# Reading an Antibody Interface on a Helicase Loader, One Mutation at a Time

The surface covered here is made of two helical stretches and the loop that joins them. One helix offers basic residues near its start, then a phenylalanine and some threonines. The loop is mixed, with acidic, aromatic and aliphatic side chains. The second helix adds a glutamine, a glutamate, a valine and an asparagine. The target is a replicative helicase loader/inhibitor from *Neobacillus drentensis*, and the sequence shown may be one domain of it. The binder is an antibody Fv, a paired VH and VL.

Target sequence: MIKRETFALLTRITVFYDQFEVNQEKVNLWHEVLREYPLTEIQGNLLTFVRNSSYPPKLAELIACDNRMKRVPTWRKPGIQPPS

Starting Fv: VH: QVQLTESGPGLVAPSQSLSITCTVSGFSLTDYPIHWVRQPPGKGLEWLVVIFREGYATYNSALKSRLSISKDNSKSQVFLKMNSLQTDDTAMYYCARGYLIEYWGQGTTLTVSS VL: DIELTQSPATLSVTPGDSVSLSCRASQSVARNLHWYQQKSHESPRLLIKYASRSESGIPSRFSGSGSGTDFTLSINSVETEDFGMYFCQQTLTMENTFGGGTKLEIK

The predicted pose of the binder on its target:
Amino acid sequence: MIKRETFALLTRITVFYDQFEVNQEKVNLWHEVLREYPLTEIQGNLLTFVRNSSYPPKLAELIACDNRMKRVPTWRKPGIQPPS
Amino acid sequence: QVQLTESGPGLVAPSQSLSITCTVSGFSLTDYPIHWVRQPPGKGLEWLVVIFREGYATYNSALKSRLSISKDNSKSQVFLKMNSLQTDDTAMYYCARGYLIEYWGQGTTLTVSS
Amino acid sequence: DIELTQSPATLSVTPGDSVSLSCRASQSVARNLHWYQQKSHESPRLLIKYASRSESGIPSRFSGSGSGTDFTLSINSVETEDFGMYFCQQTLTMENTFGGGTKLEIK
């Protein structure tokens, strides 16, 4: 994703989580990693994440180790909460 | 040091076009978005447009038909054009940097008068 | 199209008073609401970001609160350098919006 898309993603996280804040440094640093991923993939991961967490995501929790995250049980991935 | 400096014609006749330039230093236009904001005398701030690092722009929907923004990254310059000027376009025009508008230029005054 | 309504339009106070400035959004902006100060003949200055986070170098007497549609900027014990205009801004959308402003003036 491009940097403007990273800002839009971070702004969307603030809608789900009141304590999640966005600043220039966070946009820069998250984009350093997220440039390798399509926005639509990470948005889908966010929507899955918010169903099961009262805490905002860490960057690793939005990044799937497997691009087929929707078809793979989430407990197999680091930083993704197991089903219980 | 981050600096933004606006320059423009100062006085323009009604129905003509405005072109104002924001010259930046201390950072690259390839790294940050740039906004234009205006303030009519004795009035509040009106957001006009943002141009992002990749050249994508979002305009104030009420003014979109009269505004255009462009930039030259190699010259560290951002250009605002506004068509069909009227007397109520008289204002201080600011350029500013960031996803939040964190750094502001000093502004340049535009007067639209016959 | 998100409108921001600031009230009051003018607030006359004596140095040492504590004051609250209101900003109301036409629809929820979550915490994507920021406050600026503009002194006479100066450019605006960012004070508070994301409703309550102070910008670096801002005096502790400035604080922000609120979420959704109702936001407040509070100034504890107003100082003479605090007089001027105060604006709220929303950044939930890429088309940003400023409020109409509140003038803080000496009584």

Residues are numbered sequentially along each chain, not by an antibody numbering scheme. Structures and outcomes alike are computed, and no experiment stands behind them.

In the starting design, VH lies over the first helix and part of the second: Tyr99 packs against target Phe7, Gln24 and Val27, and Glu54 forms a salt bridge with target Arg4. VL covers the loop, where its Arg53 pairs with target Glu21. Each variant below changes the baseline, meaning the best design so far.

## 1. VH Leu100Thr

This variant carries one mutation, Leu100Thr, in CDR-H3. It is strongly disfavored by the calculation, so the starting design remains the baseline.

Leu100 has no steady contact with the target in the starting design, although it sits next to the well-packed Tyr99. With Thr100 the model gives no reliable placement of the complex, so there are no new contacts to compare. Thr is smaller and more polar than Leu, but the contacts do not explain so large a drop.

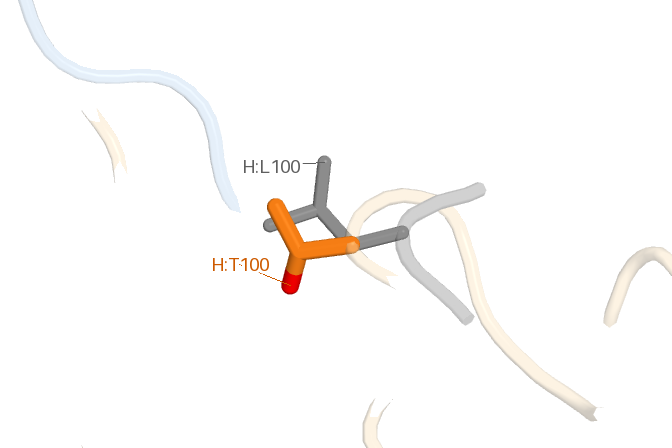
VH Leu100Thr, with the old side chain in gray and the new one in orange; no target residue is close enough to be drawn. Dashes in these pictures mark polar contacts in a single prediction; some don't hold up in repeat predictions, and the text doesn't count them.

## 2. VH Arg53Glu

Here Arg53 in CDR-H2 becomes Glu. The variant is far superior by the score and becomes the new baseline.

Arg53 packs on target Lys3, with target Arg35 also nearby, so three positive charges crowd together. Glu53 touches Lys3 only lightly. Elsewhere, the VH Tyr99 side chain gains a hydrogen bond to the backbone of target Arg4 and packs on that residue, while VL Tyr50 loses its hydrogen bond to the backbone of target Val22. The likely reason for the gain is charge: the mutation replaces repulsion with possible attraction.

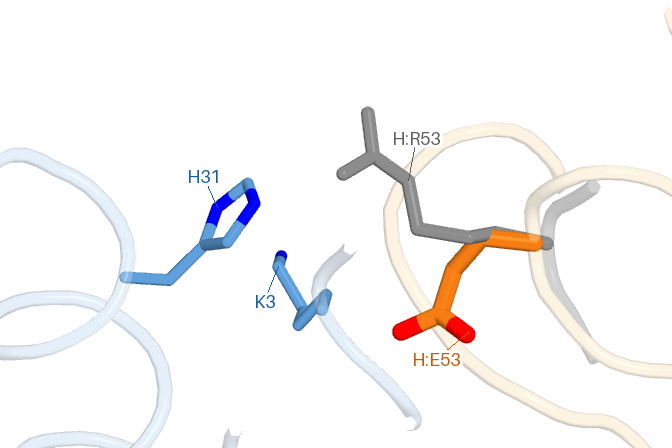
VH Arg53Glu, shown with target Lys3 and His31.

## 3. VH Glu54Asp with VL Ala30Leu, Thr91Ser and Thr93Ser

Four mutations arrive together: Glu54Asp in CDR-H2, Ala30Leu in CDR-L1, and Thr91Ser and Thr93Ser in CDR-L3. The combination is predicted to stabilize the complex, and it replaces the baseline.

Asp54 keeps the salt bridge with target Arg4 but gives up Glu54's packing on target Ile2 and Arg4. Leu30 still packs on target Val15, as Ala30 does. Thr91 only grazes target Phe7 and Thr11, and Ser91 has no steady contact; position 93 has none before or after. Elsewhere, VH Leu100 now packs on target Phe7, and VL Lys49 gains a salt bridge with target Glu21 and a hydrogen bond to the backbone of Val22. VL Asn32 loses its hydrogen bond to target Thr14. Leu30 may help by offering more nonpolar surface than Ala, but nothing here separates the four contributions.

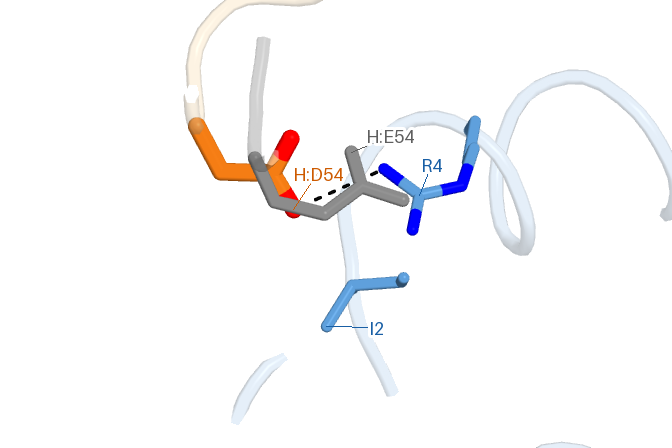
VH Glu54Asp, shown with target Ile2 and Arg4.

## 4. VH Tyr99Trp

Tyr99, at the center of CDR-H3, becomes Trp. This variant is much less likely to bind, by the model, and the baseline stays as it is.

In the baseline, Tyr99 packs on target Lys3, Arg4, Phe7, Gln24 and Val27. Its side chain hydrogen-bonds to the backbone of Arg4, and its own backbone hydrogen-bonds to Gln24. Trp99 packs on the same five residues but loses both hydrogen bonds. VH Glu53 gains hydrogen bonds to the backbone of Lys3 and Arg4, yet VH Leu100 no longer packs on Phe7, and VL Lys49 and Tyr50 each lose a hydrogen bond. A plausible reading is that the larger Trp, which lacks Tyr's hydroxyl, keeps the aromatic packing but disturbs the fit around it.

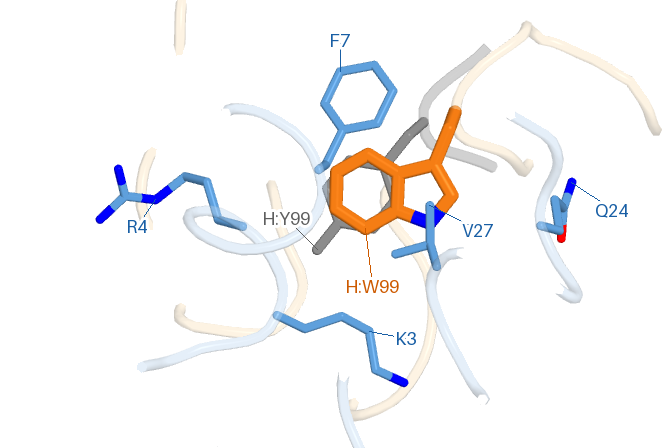
VH Tyr99Trp, shown with target Lys3, Arg4, Phe7, Gln24 and Val27.

## 5. VL Leu30Phe

Leu30 in CDR-L1 becomes Phe. The variant is inferior by the score, and the baseline is kept.

Both side chains pack on target Val15, so the local contact survives. The differences lie in CDR-L2 and beside it: Arg53 now packs on target Glu21, but Lys49 loses its hydrogen bond to the backbone of Val22, and Tyr50 loses both its hydrogen bond to Thr11 and its packing there. Phe is bulkier than Leu, and the extra size may shift VL slightly away from its better arrangement.

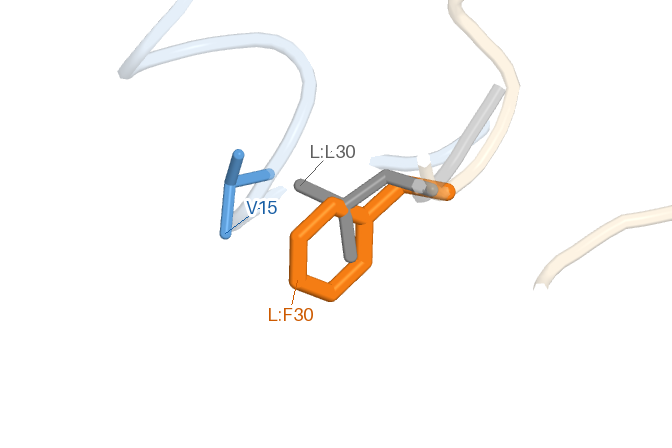
VL Leu30Phe, with the old binder laid onto the new pose, shown with target Val15.

## 6. VL Leu30Ile

At the same position, Leu30 becomes Ile. The calculation is neutral on this variant, rating it about level with the baseline, which is not replaced.

Ile30 packs on target Val15 just as Leu30 does, and no other contact changes. The two side chains are similar in size and equally nonpolar, which probably explains why they are interchangeable here.

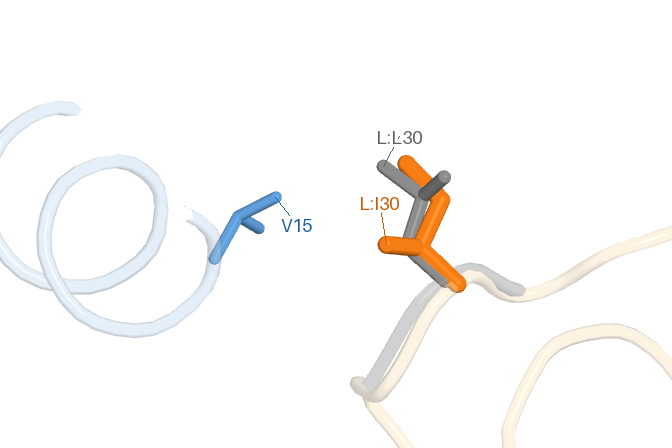
VL Leu30Ile, shown with target Val15.

## 7. VH Pro33Phe

Pro33 in CDR-H1 becomes Phe. The variant is predicted to destabilize the complex severely, and the baseline is unchanged.

Pro33 makes only slight contact with target Gln24. Once Phe33 is in place, the model no longer finds a dependable arrangement of the two partners. Phe is much larger than Pro, so crowding is a reasonable suspicion, though the missing placement means it cannot be checked.

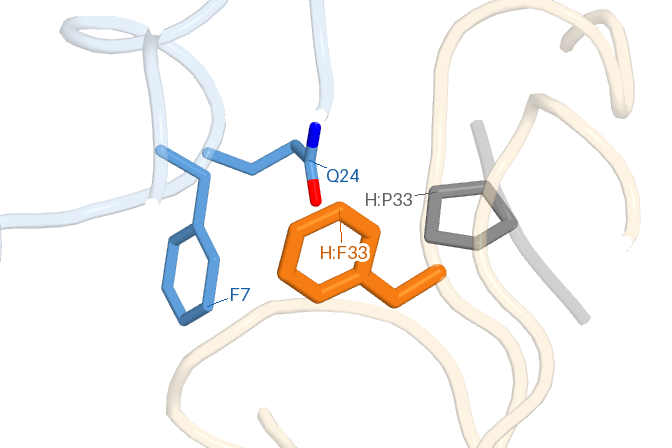
VH Pro33Phe, shown with target Phe7 and Gln24.

## 8. VH Tyr32Asp

Next door in CDR-H1, Tyr32 becomes Asp. This variant is favored by the calculation and becomes the baseline.

Tyr32 packs on target Gln24. Asp32 keeps that packing and adds hydrogen bonds to Gln24 and Asn28. In CDR-H3, Arg97 now packs on Gln24 and forms a salt bridge with target Glu25. One less welcome change is that VH Glu102 comes near Glu25, placing like charges together. The small, charged Asp probably suits this polar part of the second helix better than a large aromatic ring.

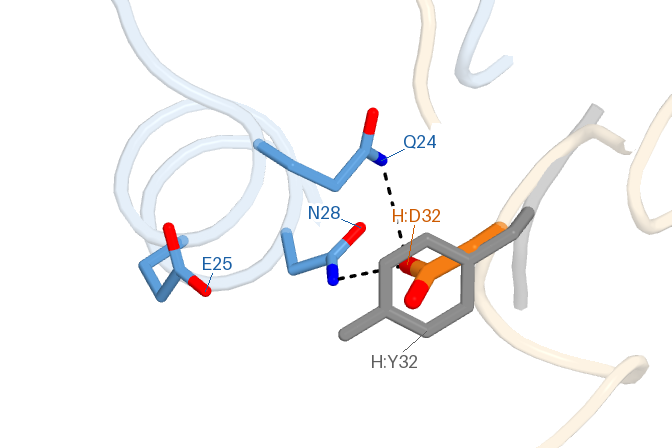
VH Tyr32Asp, shown with target Gln24, Glu25 and Asn28.

## 9. VH Leu100Thr, on the current baseline

Leu100Thr returns, now in a design with different neighbors. It is again far inferior by the score, and the baseline holds.

This time there are contacts to compare. Leu100 packs on target Phe7 and Val22, whereas Thr100 packs on Phe7 alone. VL Leu30 gains packing on Val15, but VH Arg97 loses both its packing on Gln24 and its salt bridge with Glu25. VH Glu102 also moves out of range of Glu25. Thr offers less nonpolar surface than Leu, which fits the lost contact with Val22.

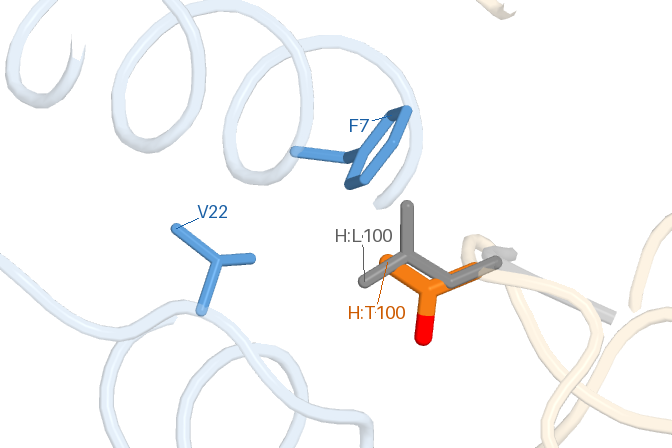
VH Leu100Thr on the current baseline, shown with target Phe7 and Val22.

## 10. VL Glu55Val

Glu55 in CDR-L2 becomes Val. The variant is much less likely to bind, by the model, so the baseline stands.

On charge alone this is surprising. Glu55 sits near target Glu21, an apparently unfavorable pairing, and Val55 removes it without making any steady contact of its own. The only other listed change is that VH Tyr99 no longer packs on target Gln24. The contacts do not account for the size of the loss.

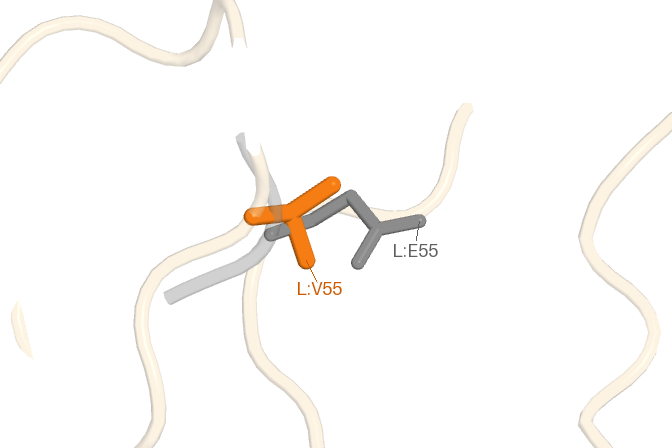
VL Glu55Val; no target residue is close enough to be drawn.

## 11. VH Asp54Glu and Arg97Ser with VL Arg31Glu and Asn32Tyr

This variant combines Asp54Glu in CDR-H2, Arg97Ser in CDR-H3, and Arg31Glu and Asn32Tyr in CDR-L1. Together they are strongly disfavored by the calculation, and the baseline remains.

In the baseline, Asp54 forms a salt bridge with target Arg4, and Arg97 packs on Gln24 and forms a salt bridge with Glu25. VL Arg31 and Asn32 lightly touch target Thr14 and Thr11. The variant yields no trustworthy placement, so none of the new side chains can be assigned a contact. Ser97 cannot replace Arg's positive charge opposite Glu25, which may contribute, but the loss belongs to the set of four.

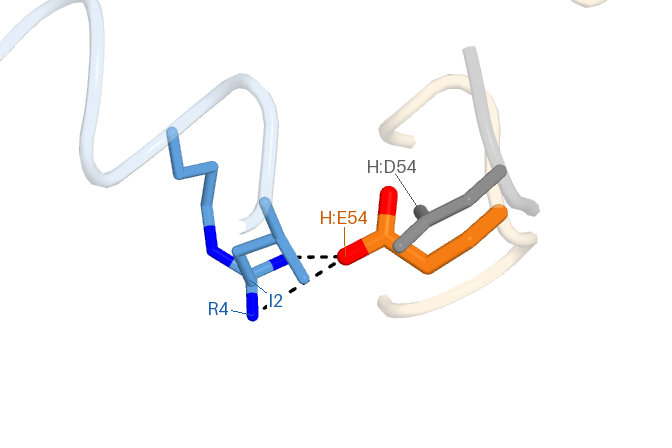
VH Asp54Glu, shown with target Ile2 and Arg4.

## 12. VH Asp32Asn, Tyr99Asp and Leu100Gln with VL Lys49Asn

Four mutations again come together: Asp32Asn in CDR-H1, Tyr99Asp and Leu100Gln in CDR-H3, and Lys49Asn in the VL framework beside CDR-L2. The set is predicted to destabilize the complex severely, and the baseline is retained.

All four baseline residues are engaged. Asp32 hydrogen-bonds to target Gln24 and Asn28, Tyr99 makes its broad packing and two hydrogen bonds, Leu100 packs on Phe7 and Val22, and Lys49 pairs with Glu21 and hydrogen-bonds to the backbone of Val22. The model offers no settled pose for the replacements. Exchanging Tyr and Leu for polar side chains probably weakens the nonpolar contact, but the individual shares are unknown.

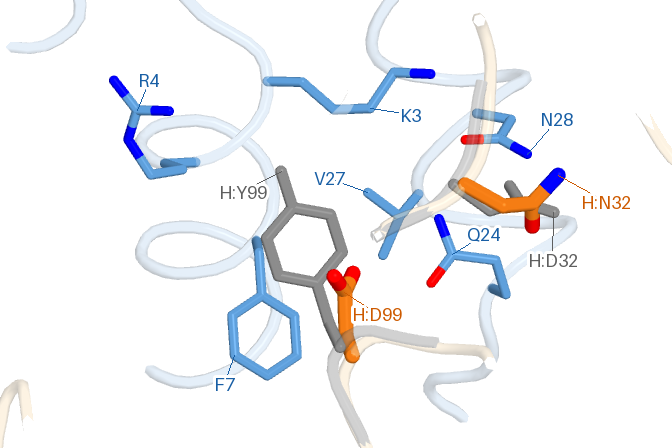
VH Tyr99Asp and Asp32Asn, laid onto the earlier design's pose, shown with target Lys3, Arg4, Phe7, Gln24, Val27 and Asn28.

## 13. VH Arg97Tyr

Arg97 in CDR-H3 becomes Tyr, with nothing else altered. The variant is far inferior by the score, and the baseline does not move.

Tyr97 still packs on target Gln24, but the salt bridge with Glu25 is gone. VH Glu102 no longer sits close to Glu25 either, so one unfavorable pairing disappears as well. Since the packing survives, the lost positive charge is the likeliest reason for the drop.

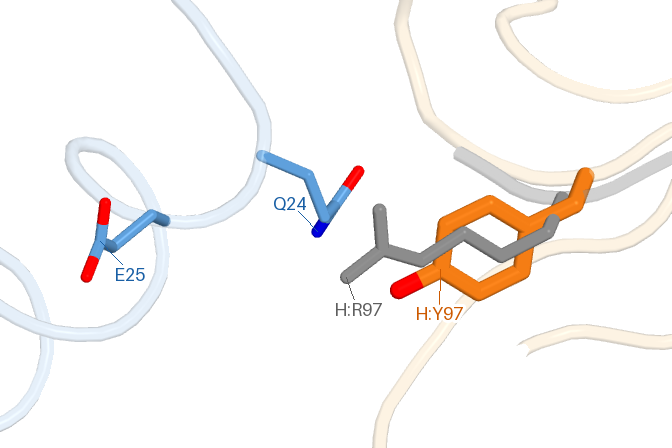
VH Arg97Tyr, shown with target Gln24 and Glu25.

## 14. VH Asp31Glu

Asp31 in CDR-H1 becomes Glu. By the model, this variant is about as likely to bind as the baseline, which is kept.

The backbone of residue 31 hydrogen-bonds to target Lys3 in both designs. Glu31 adds a salt bridge with Lys3, but it also comes close to target Glu32. The new attraction and the new repulsion may roughly cancel.

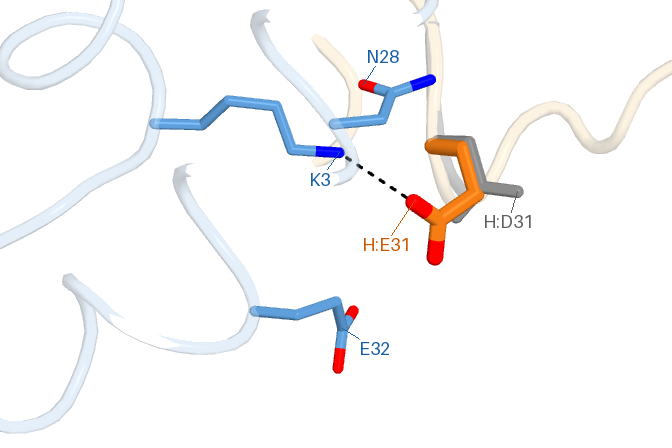
VH Asp31Glu, shown with target Lys3, Asn28 and Glu32.

## 15. VH Tyr99Glu

Tyr99 becomes Glu as a lone mutation. It is strongly disfavored by the calculation, leaving the baseline in place.

Tyr99 packs on five target residues and takes part in two hydrogen bonds. With Glu99 the model cannot position the binder with any confidence. Glu has no aromatic ring to lay against Phe7 and Val27, and its charge is probably unwelcome beside those nonpolar side chains, even with Lys3 and Arg4 nearby.

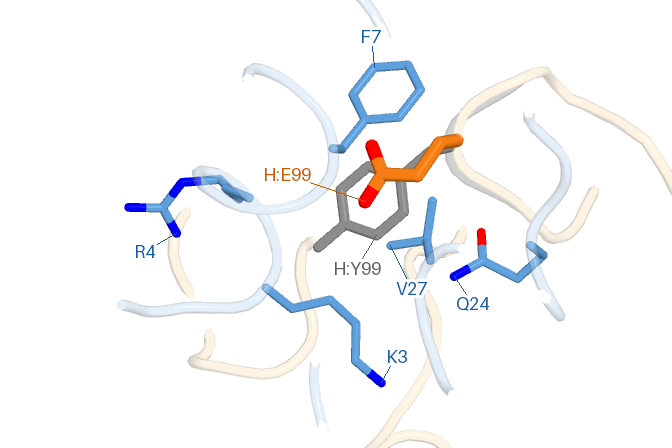
VH Tyr99Glu, shown with target Lys3, Arg4, Phe7, Gln24 and Val27.

## 16. VH Gly98Asp with VL Lys49Arg, Tyr50Leu and Arg53Asn

This variant joins Gly98Asp in CDR-H3 to Lys49Arg in the VL framework and to Tyr50Leu and Arg53Asn in CDR-L2. The group is less likely to bind, by the model, and the baseline is not replaced.

Some contacts improve: Asp98 packs on target Gln24, which Gly98 only brushes, and Arg49 keeps both of Lys49's interactions while adding packing on Asn23. Others are lost. Leu50 still packs on Thr11 and Val22, but not on Thr14, and Tyr50's hydrogen bond to Thr11 disappears. Asn53 loses Arg53's hydrogen bond to the backbone of Asp18. VH Asp32 and Arg97 also lose their packing on Gln24, and Asp32 its hydrogen bond to Asn28. Leu has no polar group to replace Tyr's hydroxyl, which may be part of the cost, but the mutations are not separated.

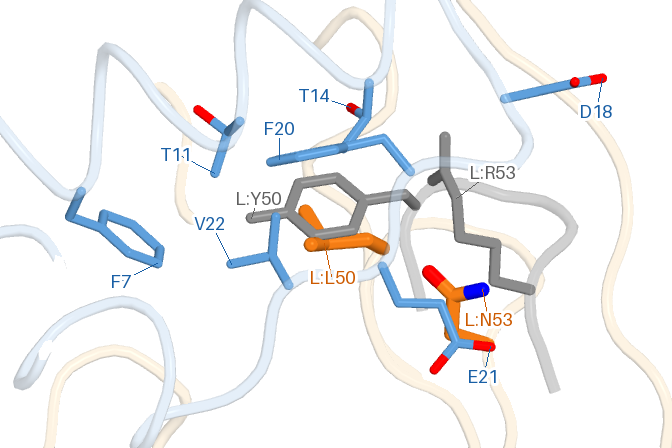
VL Tyr50Leu and Arg53Asn, shown with target Phe7, Thr11, Thr14, Asp18, Phe20, Glu21 and Val22.

## 17. VH Asp54Glu and Tyr56Gln with VL Arg53Phe and Met94Phe

The mutations here are Asp54Glu and Tyr56Gln in CDR-H2, Arg53Phe in CDR-L2 and Met94Phe in CDR-L3. As a set they are inferior by the score, and the baseline survives.

Glu54 keeps the salt bridge with target Arg4. Gln56 exchanges Tyr56's packing on Arg4 for a hydrogen bond to it. Phe53 packs on Gln19, Phe20 and Glu21 but gives up Arg53's hydrogen bond to the backbone of Asp18, while Phe94 packs on Arg4 and Phe7, where Met94 makes only light contact. More packing therefore does not bring a better result. The lost polar contact in CDR-L2 may matter, but no single mutation can be blamed.

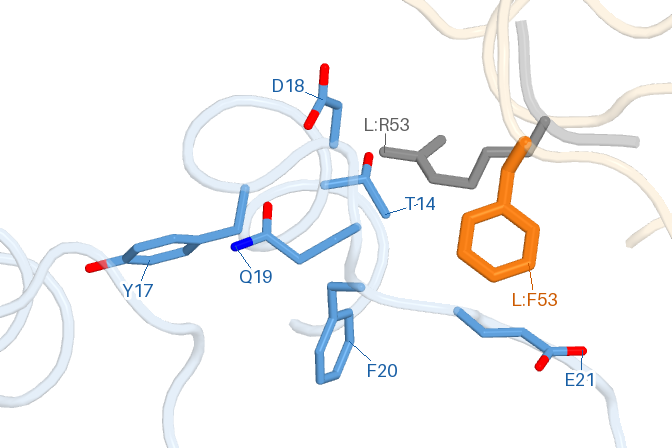
VL Arg53Phe, shown with target Thr14, Tyr17, Asp18, Gln19, Phe20 and Glu21.

## The best design

The overall best is the Tyr32Asp variant. Relative to the start, it carries Tyr32Asp, Arg53Glu and Glu54Asp in VH, and Ala30Leu, Thr91Ser and Thr93Ser in VL. It is far superior to the starting design by the score, with a confidently predicted interface.

Final Fv: VH: QVQLTESGPGLVAPSQSLSITCTVSGFSLTDDPIHWVRQPPGKGLEWLVVIFEDGYATYNSALKSRLSISKDNSKSQVFLKMNSLQTDDTAMYYCARGYLIEYWGQGTTLTVSS VL: DIELTQSPATLSVTPGDSVSLSCRASQSVLRNLHWYQQKSHESPRLLIKYASRSESGIPSRFSGSGSGTDFTLSINSVETEDFGMYFCQQSLSMENTFGGGTKLEIK

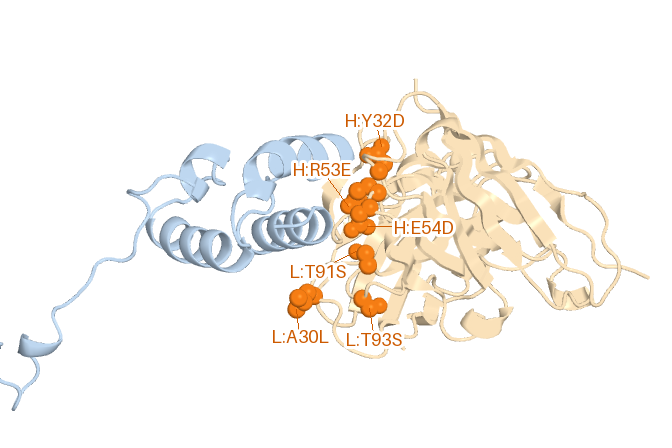
The whole final complex, with the target in pale blue, the binder in pale orange, and the side chains that differ from the start as orange spheres.

## What this target wants from a binder

The predictions favor a VH that carries the center of the interface. Position 99 needs Tyr: Trp keeps the packing yet scores far worse, and Glu fares no better. Position 100 favors Leu over Thr in two different baselines, consistent with a need for nonpolar contact near Phe7 and Val22.

Around that center, charge should complement the target. Near Lys3 and Arg4, the predictions favor acidic residues: Glu rather than Arg at VH 53, and Asp or Glu at VH 31. An acid at VH 54 pairs with Arg4, but the choice between Asp and Glu is never tested alone. Facing Glu25, Arg at VH 97 is favored over Tyr. Asp at VH 32 suits Gln24 and Asn28 better than Tyr does, while Phe in place of Pro33 is best avoided.

On VL, position 30 accepts Leu or Ile beside Val15, but Phe is disfavored. Glu55 is worth keeping, although its contacts do not show why. Lys49, Tyr50 and Arg53 make polar contacts with the loop and first helix that look worth preserving, but their replacements were tested only in groups, so that advice is tentative. Above all, avoid placing like charges against Lys3, and do not assume that added aromatic bulk or extra packing will improve the predicted result.